The target is a P-II family nitrogen regulator from Eubacteriales.

Target sequence: MNKIYKVEIITRPELFDDLKEALNYLGVNGMTVSDVNGCGMQKGHTYYRGVKRDVNLIKKIKVTVVVSEIPYEEVLKTVEKCLKTGTVGDGKCFVTEVVDVLRIRTGERGVAALMGANEC

Starting binder: SIEEEIERIAKKLRELGVELFFAKKALKAAGGKSEKYKKRIAELRRLIKEYEKKLAEERKKLAAQ

Computed backbone of the complex, before any changes:
């Protein structure tokens, strides 16, 4: 049985439609999306004196997918090709091993809980 | 093995799917007027159908074991 991985992708909100479609073409169809705020270091136009010099929170999205048969490395490669501009703000992906999954409707566990028809 | 062949075909199908996405995106960026990308999309669709057929055949072999 393949291991199960969660891939969390934090990126620019305007890129969601492209990302979703790219992942769908890769064969990844189940995902969740969260609106998040990220602290980042941005250079150039930040005031120093009298005006806030703290890092502003920037609106981002967090897209989460869980994969097993599809290697997480293929997800990362697709994400990179889809989202990379080379500039600050491209985002990050985090990969975490998932020890178990429960499909609440059926009681299925592990990889079996991920397989089969998607339910909306 | 049959399982190894299934995995190889499945990987190829994932690669072709992603290539199809980017070819379609490139065609859209060209205003739908690139014969290069139109031909590429048609070839990718043909290859995907071919490999889907191969995958189905291999899965039938596995189920018959």
């Amino acid at each position: 049985m393949n291991k199960i991985y969660k891939v969390e992708i934090i990126t620019r909100p305007e890129l969601f439609d492209d990302l979703k479609e790219a992942l769908n073409y890769l064969g990844v169809n189940g995902m969740t999306v969260s609106d998040v705020n990220g602290c980042g270091m941005q250079k150039g136009h930040t005031y120093y004196r009298g005006v806030k010099r703290d890092v502003n929170l920037i609106k981002k999205i967090k897209v989460t997918v869980v994969v097993s048969e599809i290697p997480y490395e293929e997800v990362l490669k697709t994400v990179e090709k889809c989202l990379k501009t080379g500039t600050v703000g491209d985002g990050k992906c985090f990969v975490t091993e998932v020890v178990d999954v429960l499909r609440i409707r059926t009681g299925e566990r592990g990889v079996a809980a991920l397989m089969g028809a998607n339910e909306c | 093995s049959i399982e190894e062949e299934i995995e190889r075909i499945a990987k190829k199908l994932r690669e072709l799917g992603v290539e199809l996405f980017f070819a379609k995106k490139a065609l859209k960026a060209a205003g739908g007027k690139s014969e290069k990308y139109k031909k590429r999309i048609a070839e990718l669709r043909r290859l995907i159908k071919e490999y889907e057929k191969k995958l189905a055949e291999e899965r039938k072999k596995l189920a018959a074991q």

All structures and changes in binding described here are computed rather than measured.

## Step 1: F22L

Bearing the F22L replacement, the binder is predicted to bind the target far less strongly. In the starting design, F22 lies on the binder's first helix and packs against K81 and C82 of a target helix. With leucine there, no reliable complex emerges. Leucine is hydrophobic too, so the size or flat face of the ring may be what matters. The starting design remains the current lead.

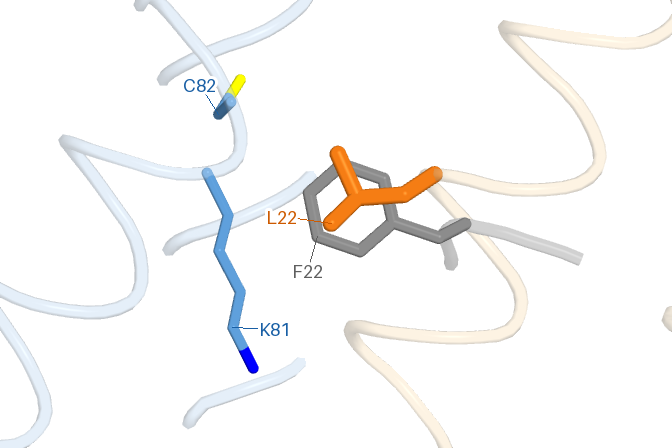
F22L beside target K81 and C82, with the old side chain in gray, the new one in orange and target residues in blue. Each close-up shows one of several predicted models, with close polar atoms joined by dashes; the description keeps to bonds found in a majority of the models.

## Step 2: F21Y

For F21Y, predicted binding moves neither up nor down appreciably. The binder's F21 rests against target D18, E21, A22 and Y25. Tyrosine keeps the packing on E21, A22 and Y25 and forms a hydrogen bond to the backbone of D18, while binder K24 gains packing on Y25. The site seems to have room for a hydroxyl, whose new bond may only repay the cost of shedding water. F21 is kept.

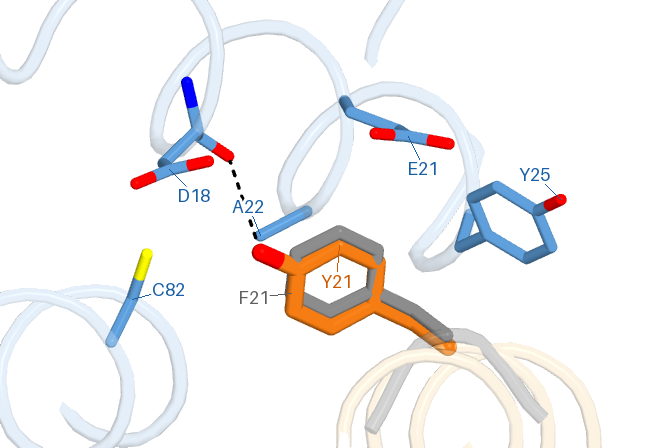
F21Y with target D18, E21, A22, Y25 and C82.

## Step 3: L20P + F22Y

L20P + F22Y is predicted to impair binding severely. Binder L20 had leaned on target Y25, and F22 on target K81 and C82, but the variant cannot be placed with confidence. Proline tends to break a helix, and tyrosine brings a polar group to a packing site. Either could be responsible, and neither is retained.

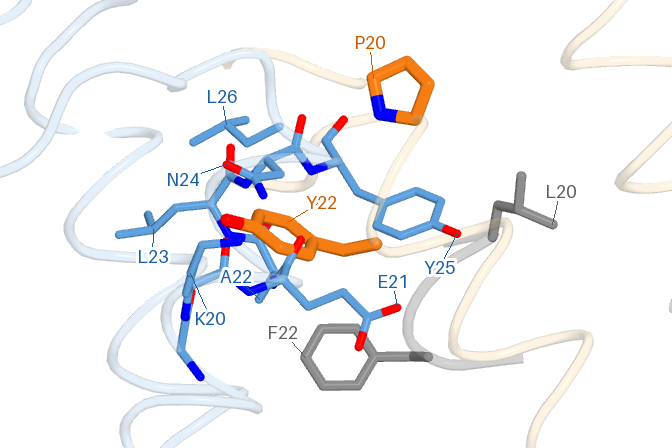
L20P + F22Y laid onto the earlier design's pose, beside target residues L19 through L26.

## Step 4: R14F + F22V

The R14F + F22V variant is modelled as binding much less tightly than the current lead. R14, also on the binder's first helix, packs against target L26 and I70 and forms a salt bridge with target E74. Phenylalanine cannot supply that charge, and valine is much shorter than the ring it replaces at position 22. With no dependable pose and both sites changed, the loss cannot be apportioned. The pair is dropped.

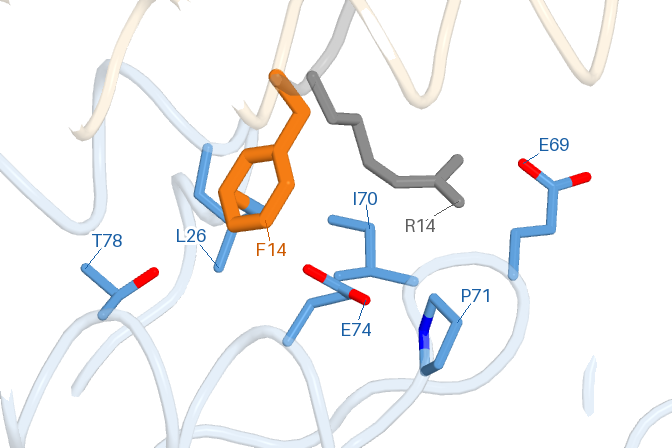
R14F with target L26, E69, I70, P71, E74 and T78.

## Step 5: F22Q

Versus the current lead, F22Q is expected to bind far worse. Phenylalanine's packing on target K81 and C82 gives way to an uncertain binding mode. A flexible amide is probably a poor partner for cysteine and the hydrocarbon stem of lysine. Since leucine also fares badly, the site appears to need more than hydrophobicity alone, and F22 stays.

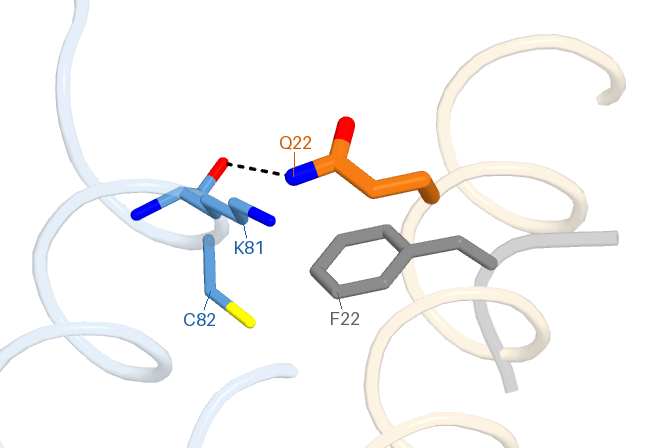
F22Q next to target K81 and C82.

## Step 6: K11F

With K11F, the binder is predicted to hold the target much more weakly. K11, on the binder's first helix, only grazes target E74, yet the variant has no convincing pose. So slight a contact does not explain the result. A positive charge near the glutamate may help, or an aromatic ring may be unwelcome there. The lysine is retained.

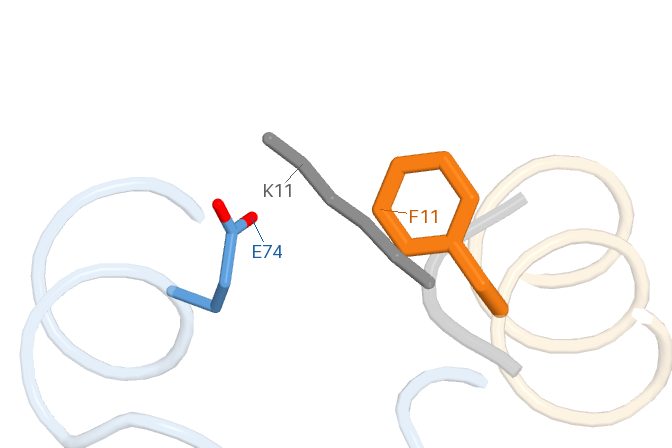
K11F near target E74.

## Step 7: L20F + K25L

For L20F + K25L, the direction of predicted binding is steeply downward. In the current lead, binder L20 packs on target Y25 and binder K25 forms a salt bridge with target D18. The variant yields no trustworthy complex. Leucine cannot pair with aspartate, which offers one explanation, but the larger ring at position 20 could also interfere. Both replacements are discarded.

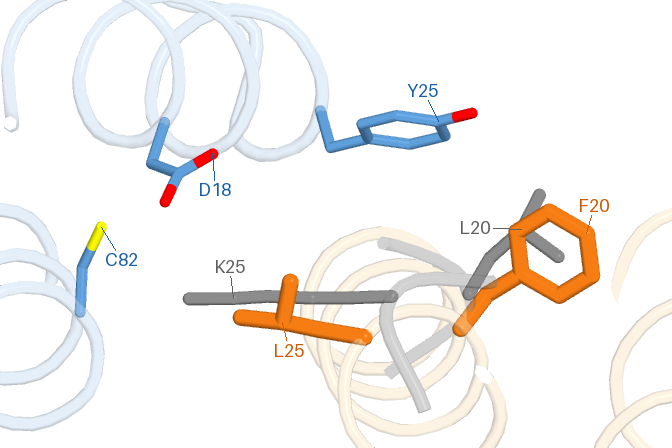
L20F + K25L with target D18, Y25 and C82.

## Step 8: K11A + F22W

K11A + F22W is expected to weaken binding greatly. Alanine removes the binder's charge near target E74, while tryptophan puts a larger ring where F22 meets target K81 and C82. The modelled placement becomes unreliable. Tryptophan may be too bulky, but this pair cannot establish that, because position 11 is also sensitive to change. The current lead stands.

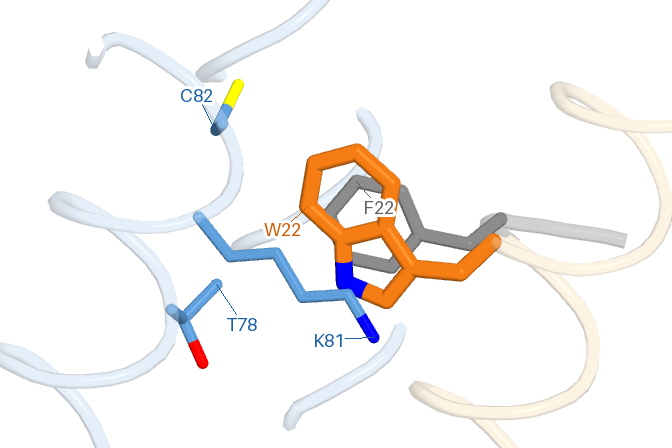
F22W with target T78, K81 and C82.

## Step 9: R14I + L20Y

The R14I + L20Y variant is computed to bind far less tightly than the current lead, and it is set aside. Isoleucine is hydrophobic, like the arginine stem that rests on target L26 and I70, but it cannot form the salt bridge to target E74. Tyrosine meanwhile enlarges the side chain facing target Y25. No clear pose remains to show which change matters more.

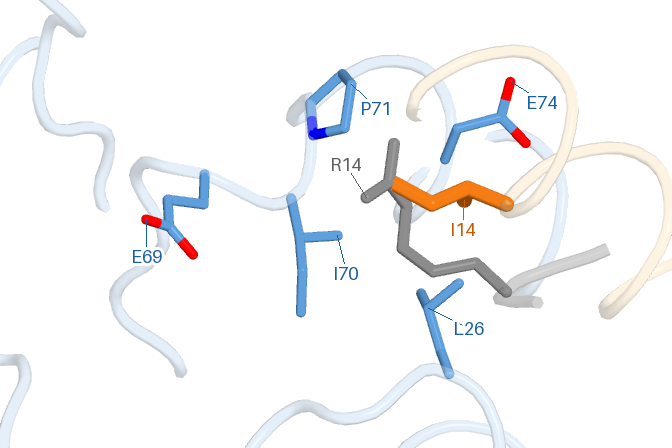
R14I with target L26, E69, I70, P71 and E74.

## Step 10: K24L

Compared with the current lead, K24L is predicted to bind better. On the binder's first helix, K24 forms a hydrogen bond with target Y25, whereas leucine packs against that tyrosine. An exposed hydrogen bond competes with water and often contributes little, so covering the ring with a nonpolar side chain is plausibly the better bargain. Positions 20 and 24 lie about a helical turn apart, and now both present leucine to Y25. The K24L variant becomes the current lead.

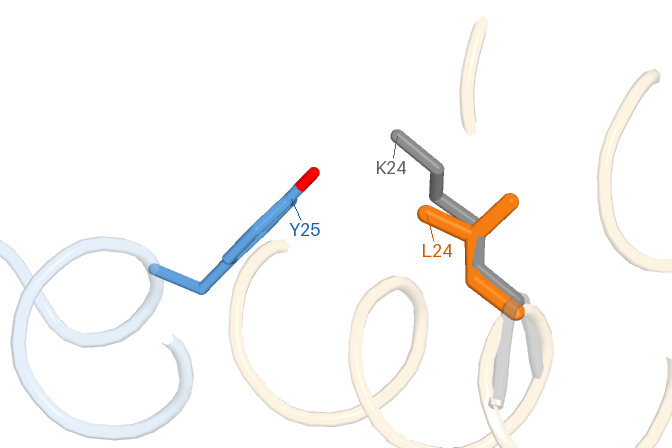
K24L beside target Y25.

## Step 11: L20K

Carrying L20K, the binder is expected to bind the target less strongly. Lysine still packs on target Y25, as leucine does, so the mere presence of a contact does not distinguish them. A slender, charged side chain probably covers the ring less effectively than a branched hydrocarbon. This reading agrees with the preference for leucine over lysine at binder position 24. L20 is kept.

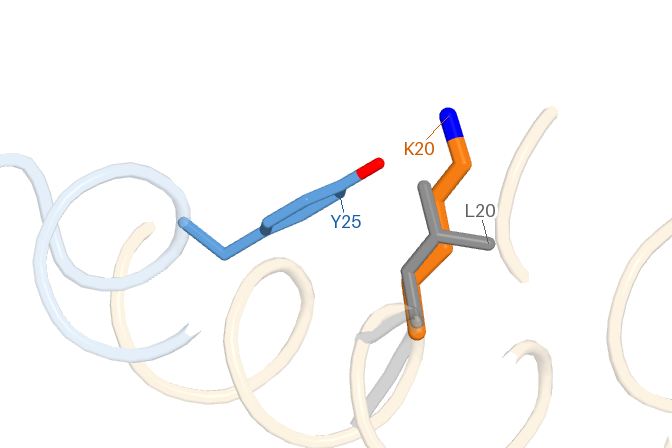
L20K beside target Y25.

## Step 12: K11R

K11R leaves the computed strength of binding roughly level. Arginine, like lysine, only brushes target E74. It preserves the positive charge without making a firmer contact, which may be why it is tolerated where phenylalanine is not, yet brings no gain. The current lead keeps K11.

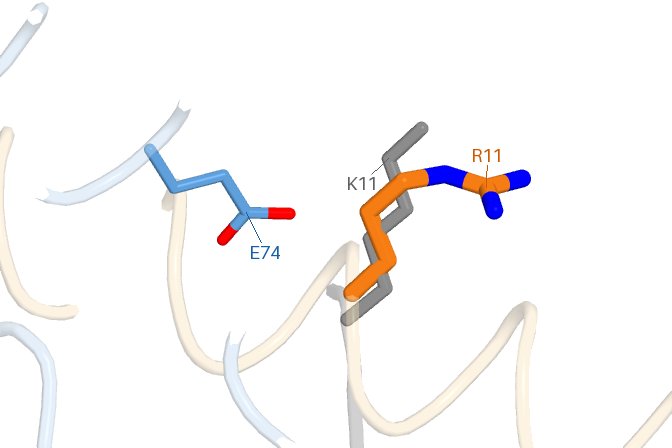
K11R near target E74.

## Step 13: L20I + F22Y

L20I + F22Y is predicted to do great damage to binding. The binder's leucine had packed on target Y25 and its phenylalanine on target K81 and C82, but the new complex is too uncertain to read. Isoleucine branches close to the backbone and suits a helix less well than leucine. The earlier results at position 22 cast suspicion on the tyrosine, although it is not tested alone. Neither replacement is adopted.

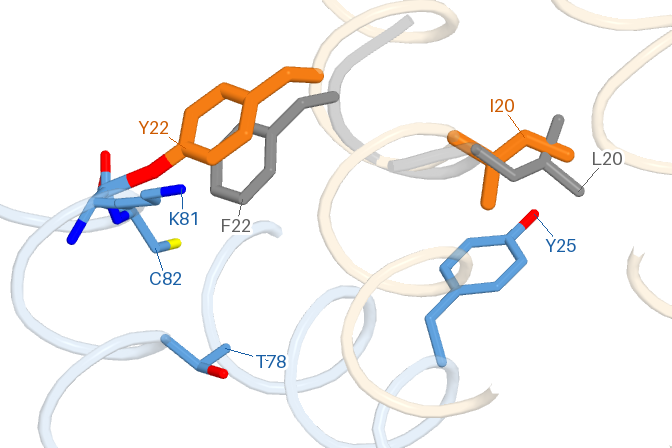
L20I + F22Y with target Y25, T78, K81 and C82.

## Step 14: G17R + A42E

The G17R + A42E variant is predicted to bind more tightly than the current lead. Binder position 17 makes only glancing contact with target Y25 before and after, and position 42, on the second helix, has no consistent target contact in either form. Binder V18 even loses its packing on target T78, so the contacts do not account for the gain.

Replacing a flexible glycine within a helix often stabilizes it, which could help here because the first helix carries the interface. The glutamate may also contribute, and neither replacement can be credited separately. Both join K24L in the new current lead.

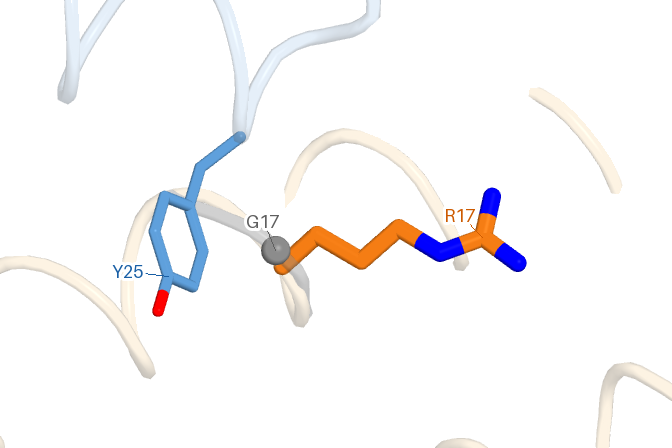
G17R near target Y25.

## Step 15: R14A

Against the current lead, R14A is predicted to bind much worse. Alanine touches target E74, but the salt bridge is gone, as is the packing on target L26 and I70. Binder E7, A10 and K11 gain contacts with target N2, E69 and P71, respectively, which suggests a shifted pose and does not make up the loss.

This step isolates position 14. Arginine appears to do double duty, with its stem on a hydrophobic patch and its charged tip at the glutamate. R14 stays.

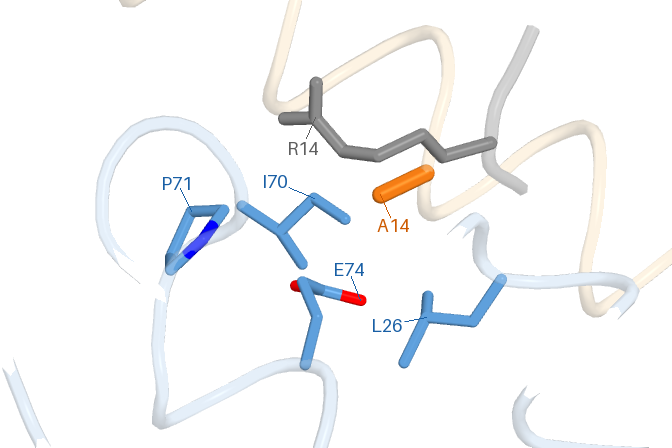
R14A with target L26, I70, P71 and E74.

## Step 16: R14K + L24M

Bearing R14K + L24M, the binder is computed to bind far less strongly, and its position on the target is unresolved. Lysine keeps the charge of R14 but lacks its reach and broad guanidinium group, which may matter for spanning target L26, I70 and E74. Methionine is a more flexible partner for target Y25 than leucine. The effects cannot be separated, and both replacements are left behind.

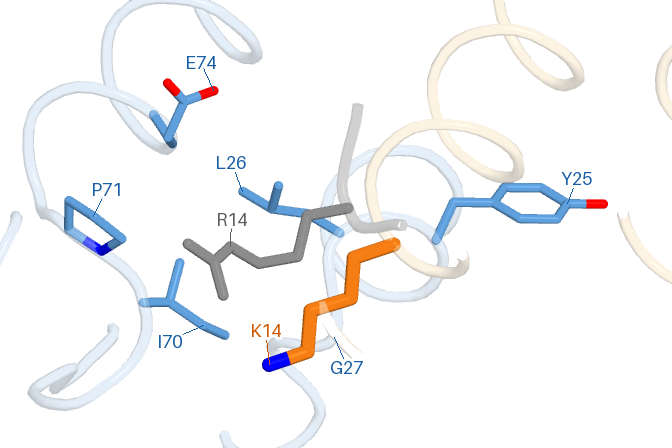
R14K with target Y25, L26, G27, I70, P71 and E74.

## Step 17: R17Y + L20I

With R17Y + L20I, the predicted direction of binding is downward. Tyrosine at binder position 17 only skims target Y25, as arginine does. I20 still packs on Y25, but binder L24 no longer does, so the replacements may disturb the fit around that ring. The current lead is unchanged. Because L20I is compatible with a defined pose here, F22Y looks the likelier cause of the large loss in step 13, though the backgrounds differ.

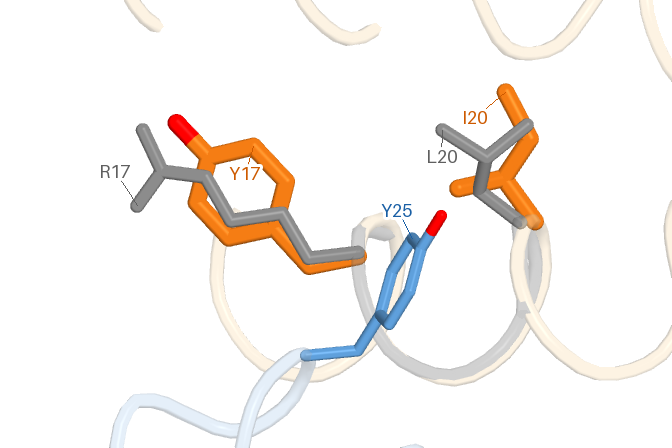
R17Y + L20I beside target Y25.

## Step 18: F21M

F21M is expected to impair binding by a wide margin. Methionine packs on the same target residues as the phenylalanine of the current lead, namely E21, A22 and Y25, so the identity of the neighbors does not explain the drop. Tyrosine's tolerance at this position suggests that a flat, rigid ring fits the surface in a way a flexible chain cannot. F21 is retained.

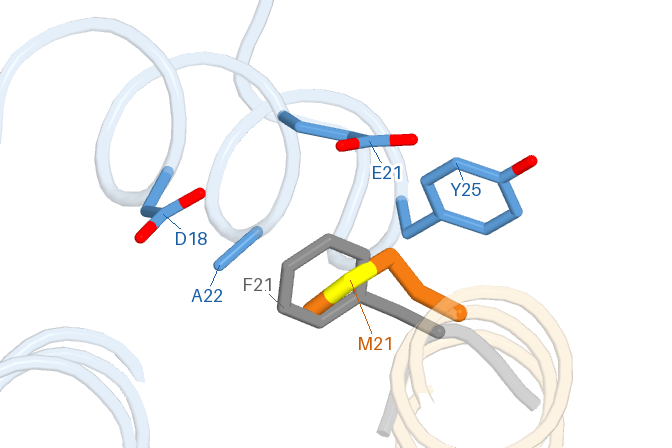
F21M with target D18, E21, A22 and Y25.

## Step 19: K11R

Taken alone, the K11R variant is predicted to bind about as tightly as the current lead, which now includes G17R + A42E. As in step 12, either basic side chain makes only marginal contact with target E74. The two seem interchangeable in both backgrounds, and the lysine stays.

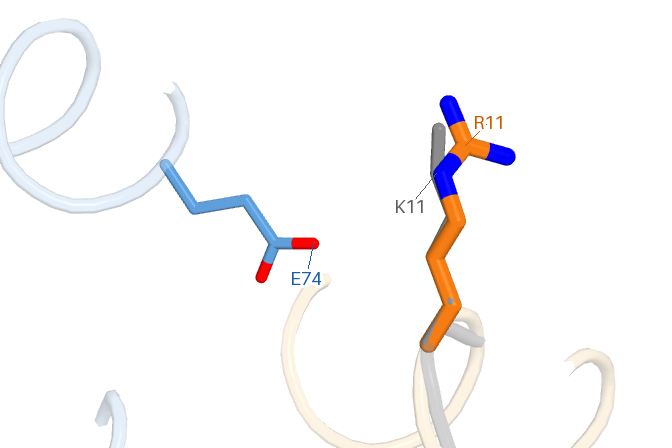
K11R and the nearby target residue E74.

## The resulting design

The best design overall carries G17R + K24L + A42E. It is predicted to bind far better than the starting design, with a confidently modelled interface.

Final binder: SIEEEIERIAKKLRELRVELFFALKALKAAGGKSEKYKKRIEELRRLIKEYEKKLAEERKKLAAQ

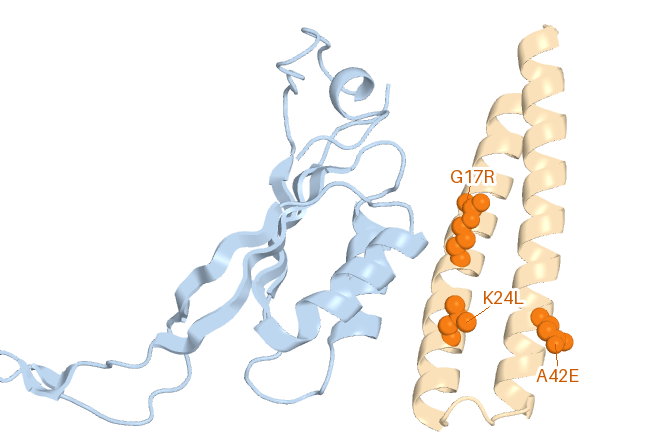
The whole final complex, with the target in pale blue, the binder in pale orange and the side chains that differ from the start as orange spheres.

## What the target asks of a binder

The predictions favor a binder that presents its interface along one helix, with a hydrophobic center flanked by salt bridges. At one end, they favor arginine at binder position 14, packing on target L26 and I70 and pairing with E74, while binder V18 also rests on L26. At the other, binder K25 pairs with target D18, although its contribution is never tested alone.

In the center, position 21 appears to need an aromatic ring, phenylalanine or tyrosine, against target E21, A22 and Y25. Position 22 favors phenylalanine against target K81 and C82. Every variant that changes it is predicted to bind far worse, although only leucine and glutamine are tested alone. Around target Y25, leucine is favored over lysine at both binder positions 20 and 24. Further out, position 11 accepts either lysine or arginine, and G17R + A42E is favored as a pair, possibly through helix stability.

The predictions argue against shortening R14, replacing F22, giving up the ring at position 21, placing phenylalanine at position 11, or putting lysine in place of the leucines that cover target Y25.